Q: The target is a DUF2383 domain-containing protein from the Bacteroidota/Chlorobiota group.

Target sequence: MPNPIKEALLNRGWAGQTLSRSETVDRIDPLIRQHIELNHHYGAAIRHCDDERVVDVLERLQKTARTDVGKLSETVLSCGGTPYNGTDLSPEDFTLKGSLSNLFEELRDLETAFNDALGEELDLEHQMRTRGVLQAIRSNSQDRLDALDALQRRIGDAA

Starting minibinder: MKVDAILYFKKEDEEEFKKVQEFTFEVENASDFYDSPFIENPDDLFMDLLKNPGKIIVKNSTFDSGNKVRLELKKKED

Structure prediction before any mutation:
Amino acid sequence: MPNPIKEALLNRGWAGQTLSRSETVDRIDPLIRQHIELNHHYGAAIRHCDDERVVDVLERLQKTARTDVGKLSETVLSCGGTPYNGTDLSPEDFTLKGSLSNLFEELRDLETAFNDALGEELDLEHQMRTRGVLQAIRSNSQDRLDALDALQRRIGDAA
Amino acid sequence: MKVDAILYFKKEDEEEFKKVQEFTFEVENASDFYDSPFIENPDDLFMDLLKNPGKIIVKNSTFDSGNKVRLELKKKED
Repeated sequence: MPNPIKEALLNRGWAGQTLSRSETVDRIDPLIRQHIELNHHYGAAIRHCDDERVVDVLERLQKTARTDVGKLSETVLSCGGTPYNGTDLSPEDFTLKGSLSNLFEELRDLETAFNDALGEELDLEHQMRTRGVLQAIRSNSQDRLDALDALQRRIGDAA
Repeated sequence: MKVDAILYFKKEDEEEFKKVQEFTFEVENASDFYDSPFIENPDDLFMDLLKNPGKIIVKNSTFDSGNKVRLELKKKED
């Protein structure tokens, strides 16, 4: 059993207003699910694309996105939670229909929604370690948005 | 195939891994592993599991914090 004084100190943040470890798990675990679903959409994009240069870019974006899920998962684990693991999702549920252009708009919309969700979490009084993780992941999300914009322009120019 | 998995976690300042989660799930192809942050080579893992029923395959990850994850996977024997 943890020391009650130690437990109280860990649950108090900077000004005694910081989210507890349990509250952190409750807030972060839905972000893990959202990020895993986003990563499935990157996978669907890769499966539907026959342009090797586009695929190479999307695979690099997916790789950083998977690493960021790991950071969120570690946050949940370090708070004593069990992170969502995505085993109830099937890649087949993320099969995309339509043109490559529609695919990129969907990816941008989903990445933007995730970026916005991270922004909302950064308005909360998360522990400093958690804030650092959220800030880093949001920066990576923005980098992916910038890359998707650049990729979409290349495809539009080739059309 | 059905795969049994056990997830262990160890904080950097602790001595022992602790079991966090134990679960069984259906795997039809390597893409079922692509969303896992603890699996670097999903195609290799899928083939290793398929070819070695009952063998425990271990994947280790170390975070920048020094915290560690150990994922033990085994294809269920028929």

All structures and binding outcomes here are computed predictions, not experimental measurements.

How does predicted affinity change with Phe9 to Lys in the binder?

A: It falls sharply. Phe9, on the first strand, rests against the target's Leu77 and Ser78. With lysine, no reliable bound arrangement emerges, probably because a flexible, charged chain replaces a broad nonpolar ring poorly. The starting design remains the reference.

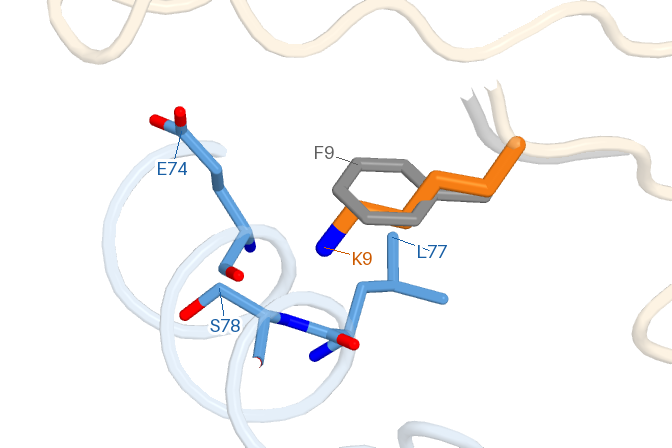
Phe9 to Lys, overlaid on the earlier pose, with the old side chain gray, the new one orange and target Glu74, Leu77 and Ser78 blue. The close-ups each come from a single predicted structure, whose polar contacts are dashed; the description keeps to bonds found in a majority of the models.

Q: Is the Phe23 to Leu variant better, worse or a tie?

A: A predicted tie, so Phe23 stays. On the second strand, it touches the target's Asn85 and Thr87. Leucine keeps only Thr87, which suggests a smaller nonpolar group suffices here.

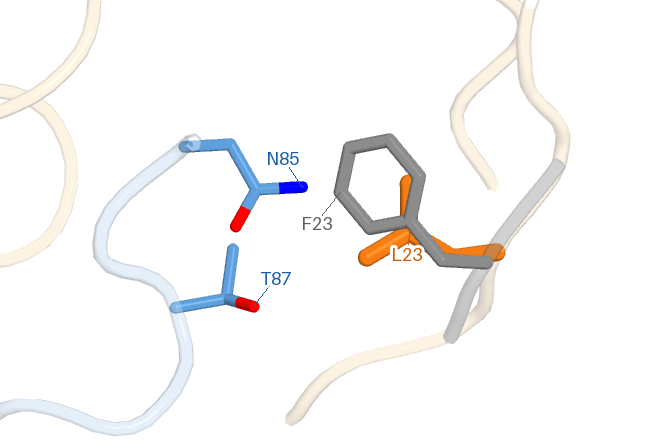
Phe23 to Leu beside target Asn85 and Thr87.

Q: What does Phe9 to His do to complex formation?

A: Complex formation is predicted to be strongly disfavoured, and the edit is dropped. The packing on target Leu77 and Ser78 gives way to an uncertain placement. Histidine is aromatic, but likely too small and polar for this patch.

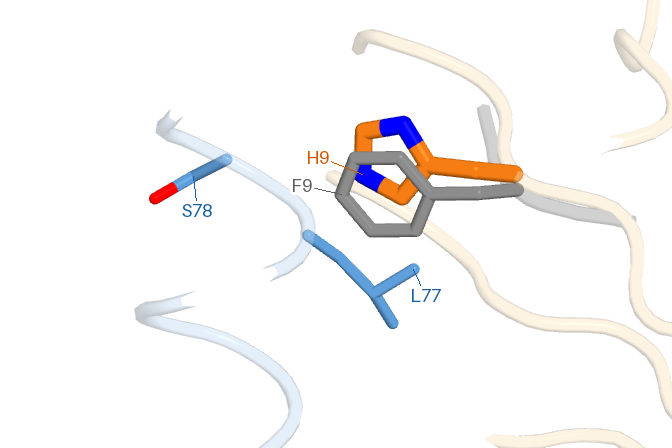
Phe9 to His, overlaid on the earlier pose, near target Leu77 and Ser78.

Q: Would Ser31 to Glu make a stronger or weaker candidate?

A: Stronger, the predictions suggest. Ser31, in the binder's first helix, only grazes target Pro91. The longer glutamate packs against Pro91 and Arg47 and forms a salt bridge with that arginine, a plausible source of the gain. Binder Val20 also gains a backbone hydrogen bond to target Thr82. This variant becomes the reference.

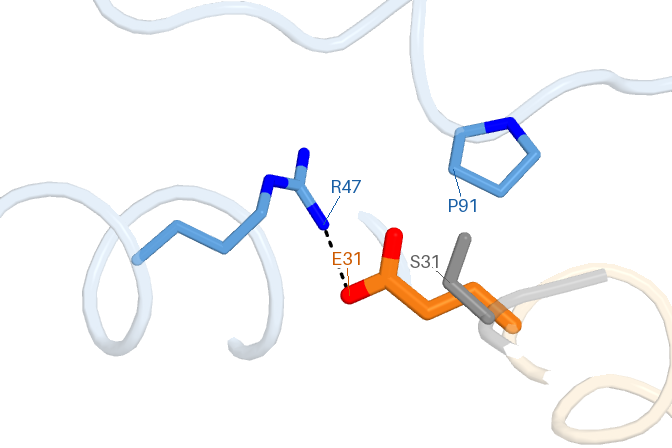
Ser31 to Glu with target Arg47 and Pro91.

Q: Suppose Phe63 to Val were present. Would the binder be poorer?

A: Yes, it is predicted to be far poorer, so Phe63 stays. Its ring, on the third strand, lies against target Glu74. With valine the binder finds no dependable placement, perhaps because the short, branched side chain cannot reproduce that flat surface.

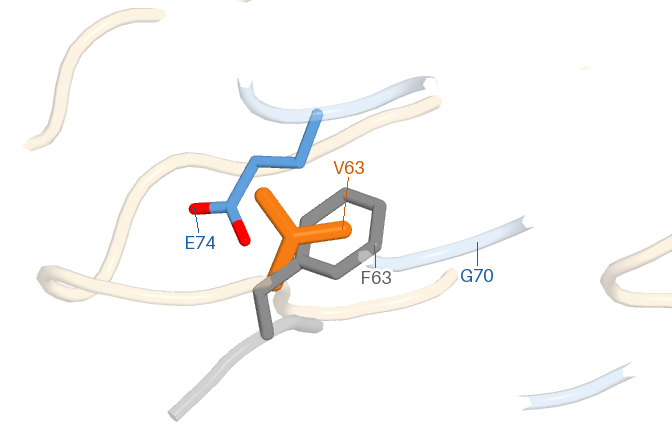
Phe63 to Val, overlaid on the earlier pose, near target Gly70 and Glu74.

Q: How would you characterise binding with Phe9 to Trp and Asp32 to Gln together?

A: Predicted binding is about unchanged, and neither edit is kept. Trp9 retains target Leu77 and Ser78 and also reaches Glu74. In the first helix, Gln32 packs on target Pro91, which aspartate only brushed. Meanwhile, binder Lys11 loses its packing on Ser78, and Val20 its packing on Thr82. The edits' effects cannot be separated, but a large aromatic seems acceptable at position 9.

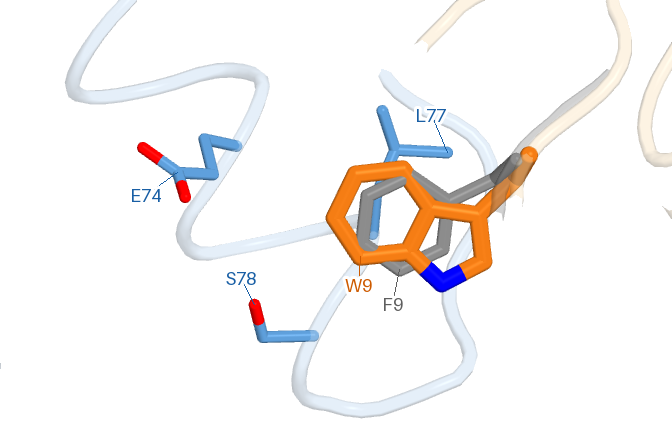
Phe9 to Trp with target Glu74, Leu77 and Ser78.

Q: What happens to predicted affinity with Glu28 to Lys?

A: It rises. Glu28, in a loop, has no lasting target contact in the reference, and in the starting design it sat near the like-charged target Glu92. Lysine forms a salt bridge with Glu92, so reversing the charge probably supplies the benefit. This variant is the new reference.

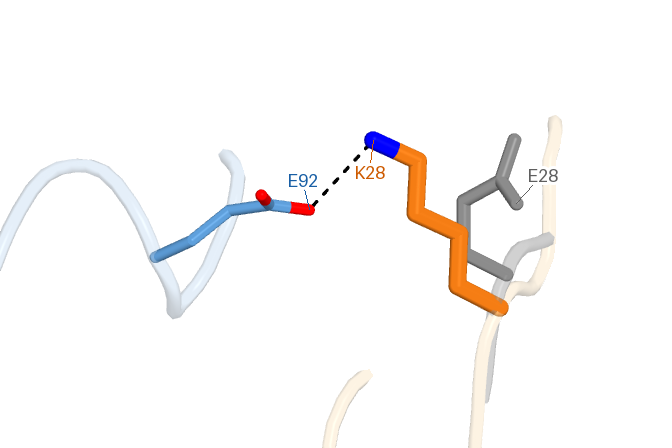
Glu28 to Lys with target Glu92.

Q: How does Phe9 to Gly rate: better, worse or a tie?

A: Much worse in the predictions, and it is discarded. Glycine leaves no side chain to cover target Leu77 and Ser78, and may also loosen the strand. No convincing complex is modelled.

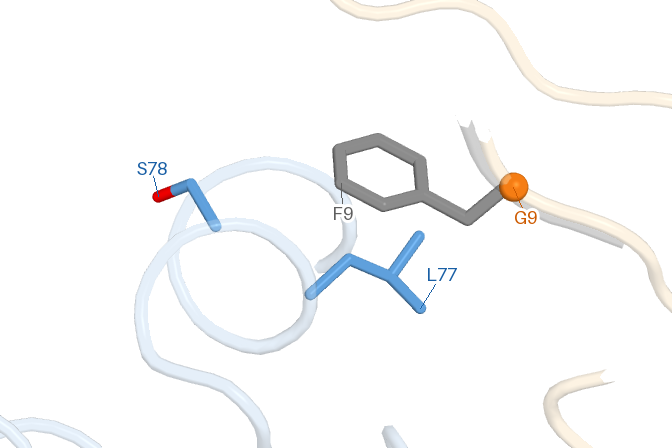
Phe9 to Gly, overlaid on the earlier pose, near target Leu77 and Ser78.

Q: What is the expected effect of Phe63 to Tyr on complex formation?

A: Complex formation is predicted to be heavily disfavoured, so the reference stands. Phenylalanine packs on target Glu74, whereas tyrosine leaves the binder's position unresolved. The only addition is a hydroxyl, which may lack room or a hydrogen-bond partner, though the contacts cannot establish this.

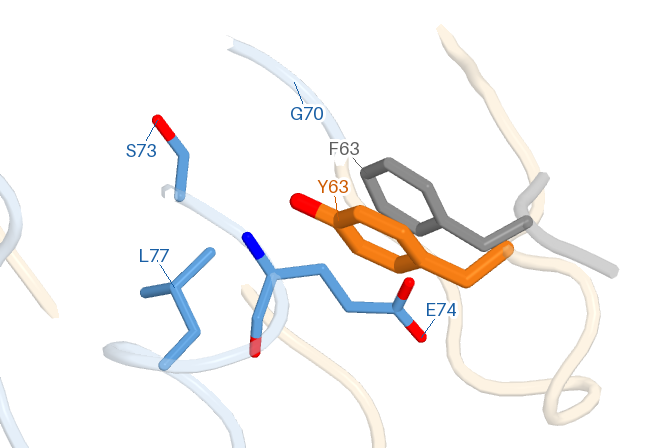
Phe63 to Tyr, overlaid on the earlier pose, near target Gly70, Ser73, Glu74 and Leu77.

Q: Is the Phe63 to Leu variant a stronger or weaker candidate?

A: Far weaker, by prediction, and it is set aside. The binder docks differently, with Leu63 against target Trp14 and Glu125 instead of Glu74. Taken with valine and tyrosine, this suggests the site needs phenylalanine's particular shape, and that being nonpolar or aromatic is not enough.

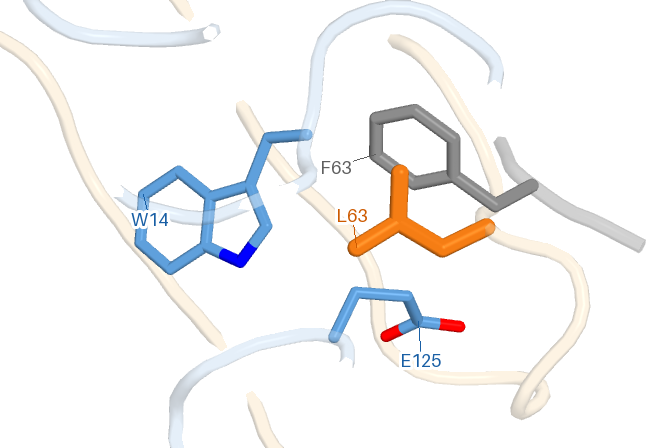
Phe63 to Leu near target Trp14 and Glu125, with the old binder overlaid on the new pose.

Q: Would Glu31 to Ser make the binder poorer?

A: Yes, predicted binding is poorer, so Glu31 stays. Serine gives up the salt bridge with target Arg47 and the packing on Arg47 and Pro91, leaving no persistent contact. This reversal supports the value of a long, acidic side chain here.

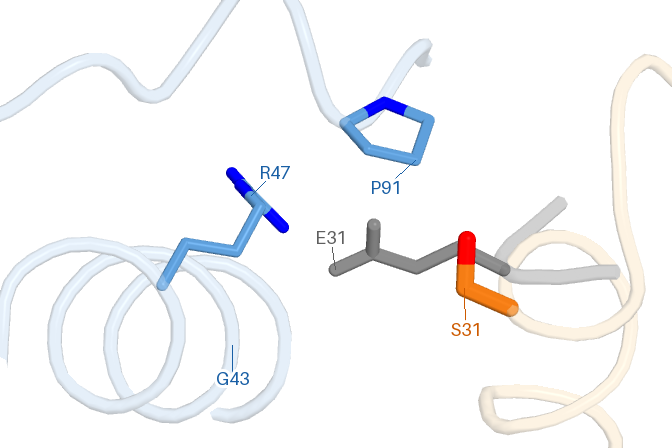
Glu31 to Ser near target Gly43, Arg47 and Pro91.

Q: What is the binding outcome of Gln21 to Leu?

A: Predicted binding is severely impaired, and the edit is not kept. Gln21, on the second strand, packs on target Thr82 and hydrogen-bonds to Asn85. Leucine keeps the packing but cannot make that bond, and binder Phe23 also loses touch with Asn85. The polar amide appears to help seat this strand.

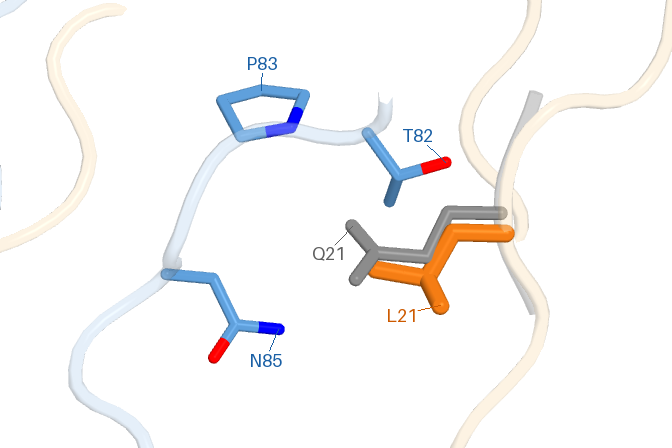
Gln21 to Leu with target Thr82, Pro83 and Asn85.

Q: How does predicted affinity respond to Lys11 to Arg combined with Asp35 to Pro?

A: It rises, and this variant becomes the reference. Both positions lie in loops. Like lysine, Arg11 packs on target Ser78 and hydrogen-bonds to its backbone, but the close approach to the like-charged target Arg21 disappears. Pro35 keeps aspartate's packing on target Ile36 and His40, loses the hydrogen bond to His40 and adds contact with Gly86. Reduced repulsion or a stiffer, better-packed loop could explain the gain, but neither edit can be credited alone.

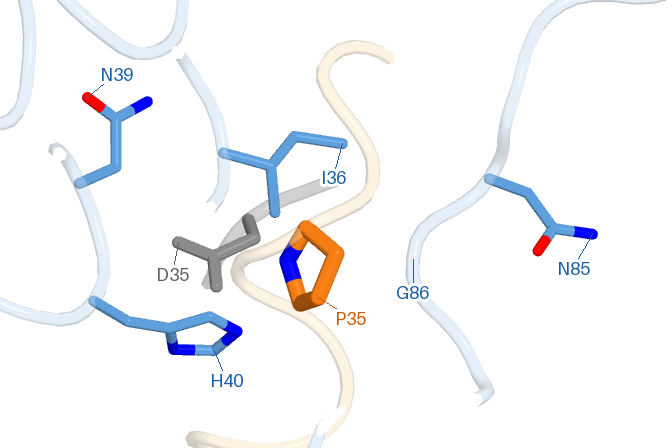
Asp35 to Pro with target Ile36, Asn39, His40, Asn85 and Gly86.

Q: Is Phe9 to Ile better, worse or a tie?

A: Far worse, as modelled, so Phe9 stays. Isoleucine still touches target Leu77 but loses Ser78, although binder Arg11 gains a hydrogen bond to the Leu77 backbone. Across all the substitutions here, a large, mostly nonpolar aromatic ring seems necessary to span the patch.

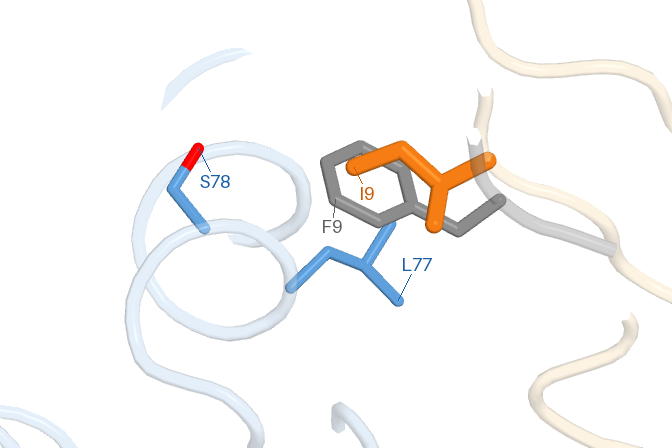
Phe9 to Ile with target Leu77 and Ser78.

Q: How should Phe25 to His affect complex formation?

A: It is predicted to leave complex formation essentially unaffected, and is not carried forward. Either ring, on the second strand, packs on target Thr87, so this spot seems to tolerate polarity. Elsewhere, binder Val20 gains a backbone hydrogen bond to target Thr82, while binder Tyr34 and Pro35 lose their packing on Gln62 and Gly86, respectively.

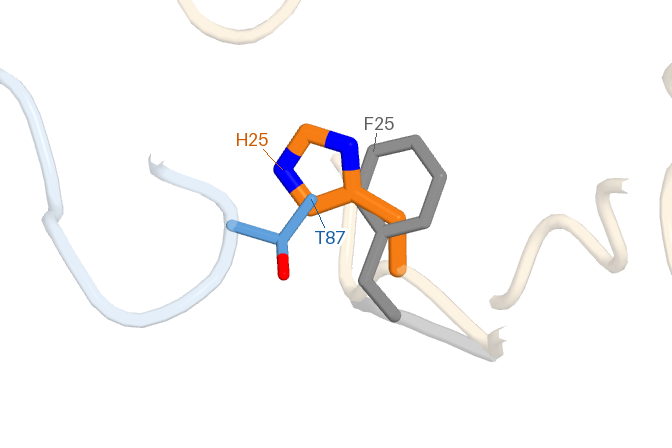
Phe25 to His with target Thr87.

Q: Does Lys18 to Arg give a stronger or weaker candidate?

A: Neither; the predictions make it about equivalent, so Lys18 stays. This second-strand lysine has no stable target contact, and arginine only skims target Leu77 and Gly80, suggesting a peripheral position. Hydrogen bonds appear from binder Gln21 to target Asn85 and from the binder's Ser36 backbone to target Arg66, without evident benefit.

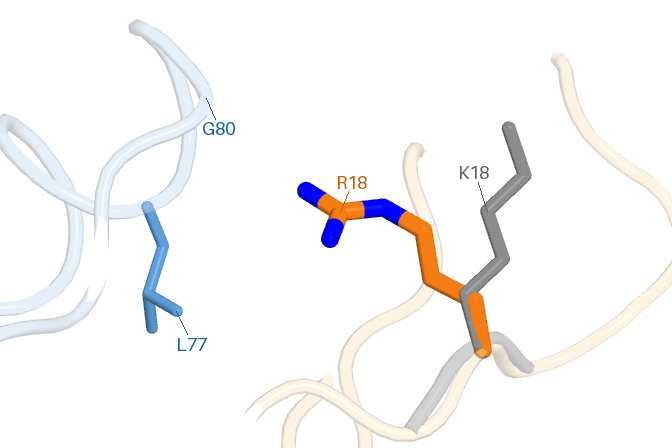
Lys18 to Arg near target Leu77 and Gly80.

Q: Which design is best overall?

A: The one carrying Lys11 to Arg, Glu28 to Lys, Ser31 to Glu and Asp35 to Pro. It is predicted to bind far better than the starting design, with a confidently modelled interface.

Final sequence: MKVDAILYFKREDEEEFKKVQEFTFEVKNAEDFYPSPFIENPDDLFMDLLKNPGKIIVKNSTFDSGNKVRLELKKKED

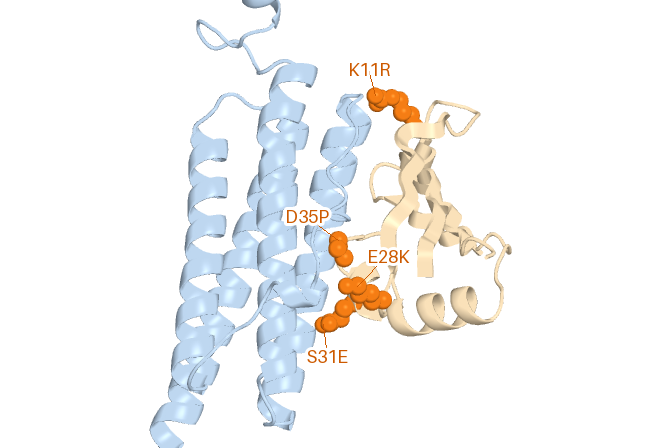
The final complex, with the target pale blue, the binder pale orange and side chains that differ from the start as orange spheres.

Q: What does this target want from a binder?

A: The predictions favour a large aromatic at binder position 9, over target Leu77 and Ser78, and phenylalanine at 63, against Glu74, which also hydrogen-bonds to binder Ser65 and Asn67. They favour glutamine at 21, beside target Thr82, although its bond to Asn85 is absent from the final model.

They also reward complementary charges: lysine at 28 for target Glu92 and glutamate at 31 for Arg47. Arg11 against target Ser78 and Pro35 against Ile36, His40 and Gly86 are favoured as a pair. Positions 18, 23 and 25 tolerate the replacements tried.

The predictions argue against small, aliphatic or strongly polar residues at 9, valine, leucine or even tyrosine at 63, leucine at 21, an acid at 28 and serine at 31.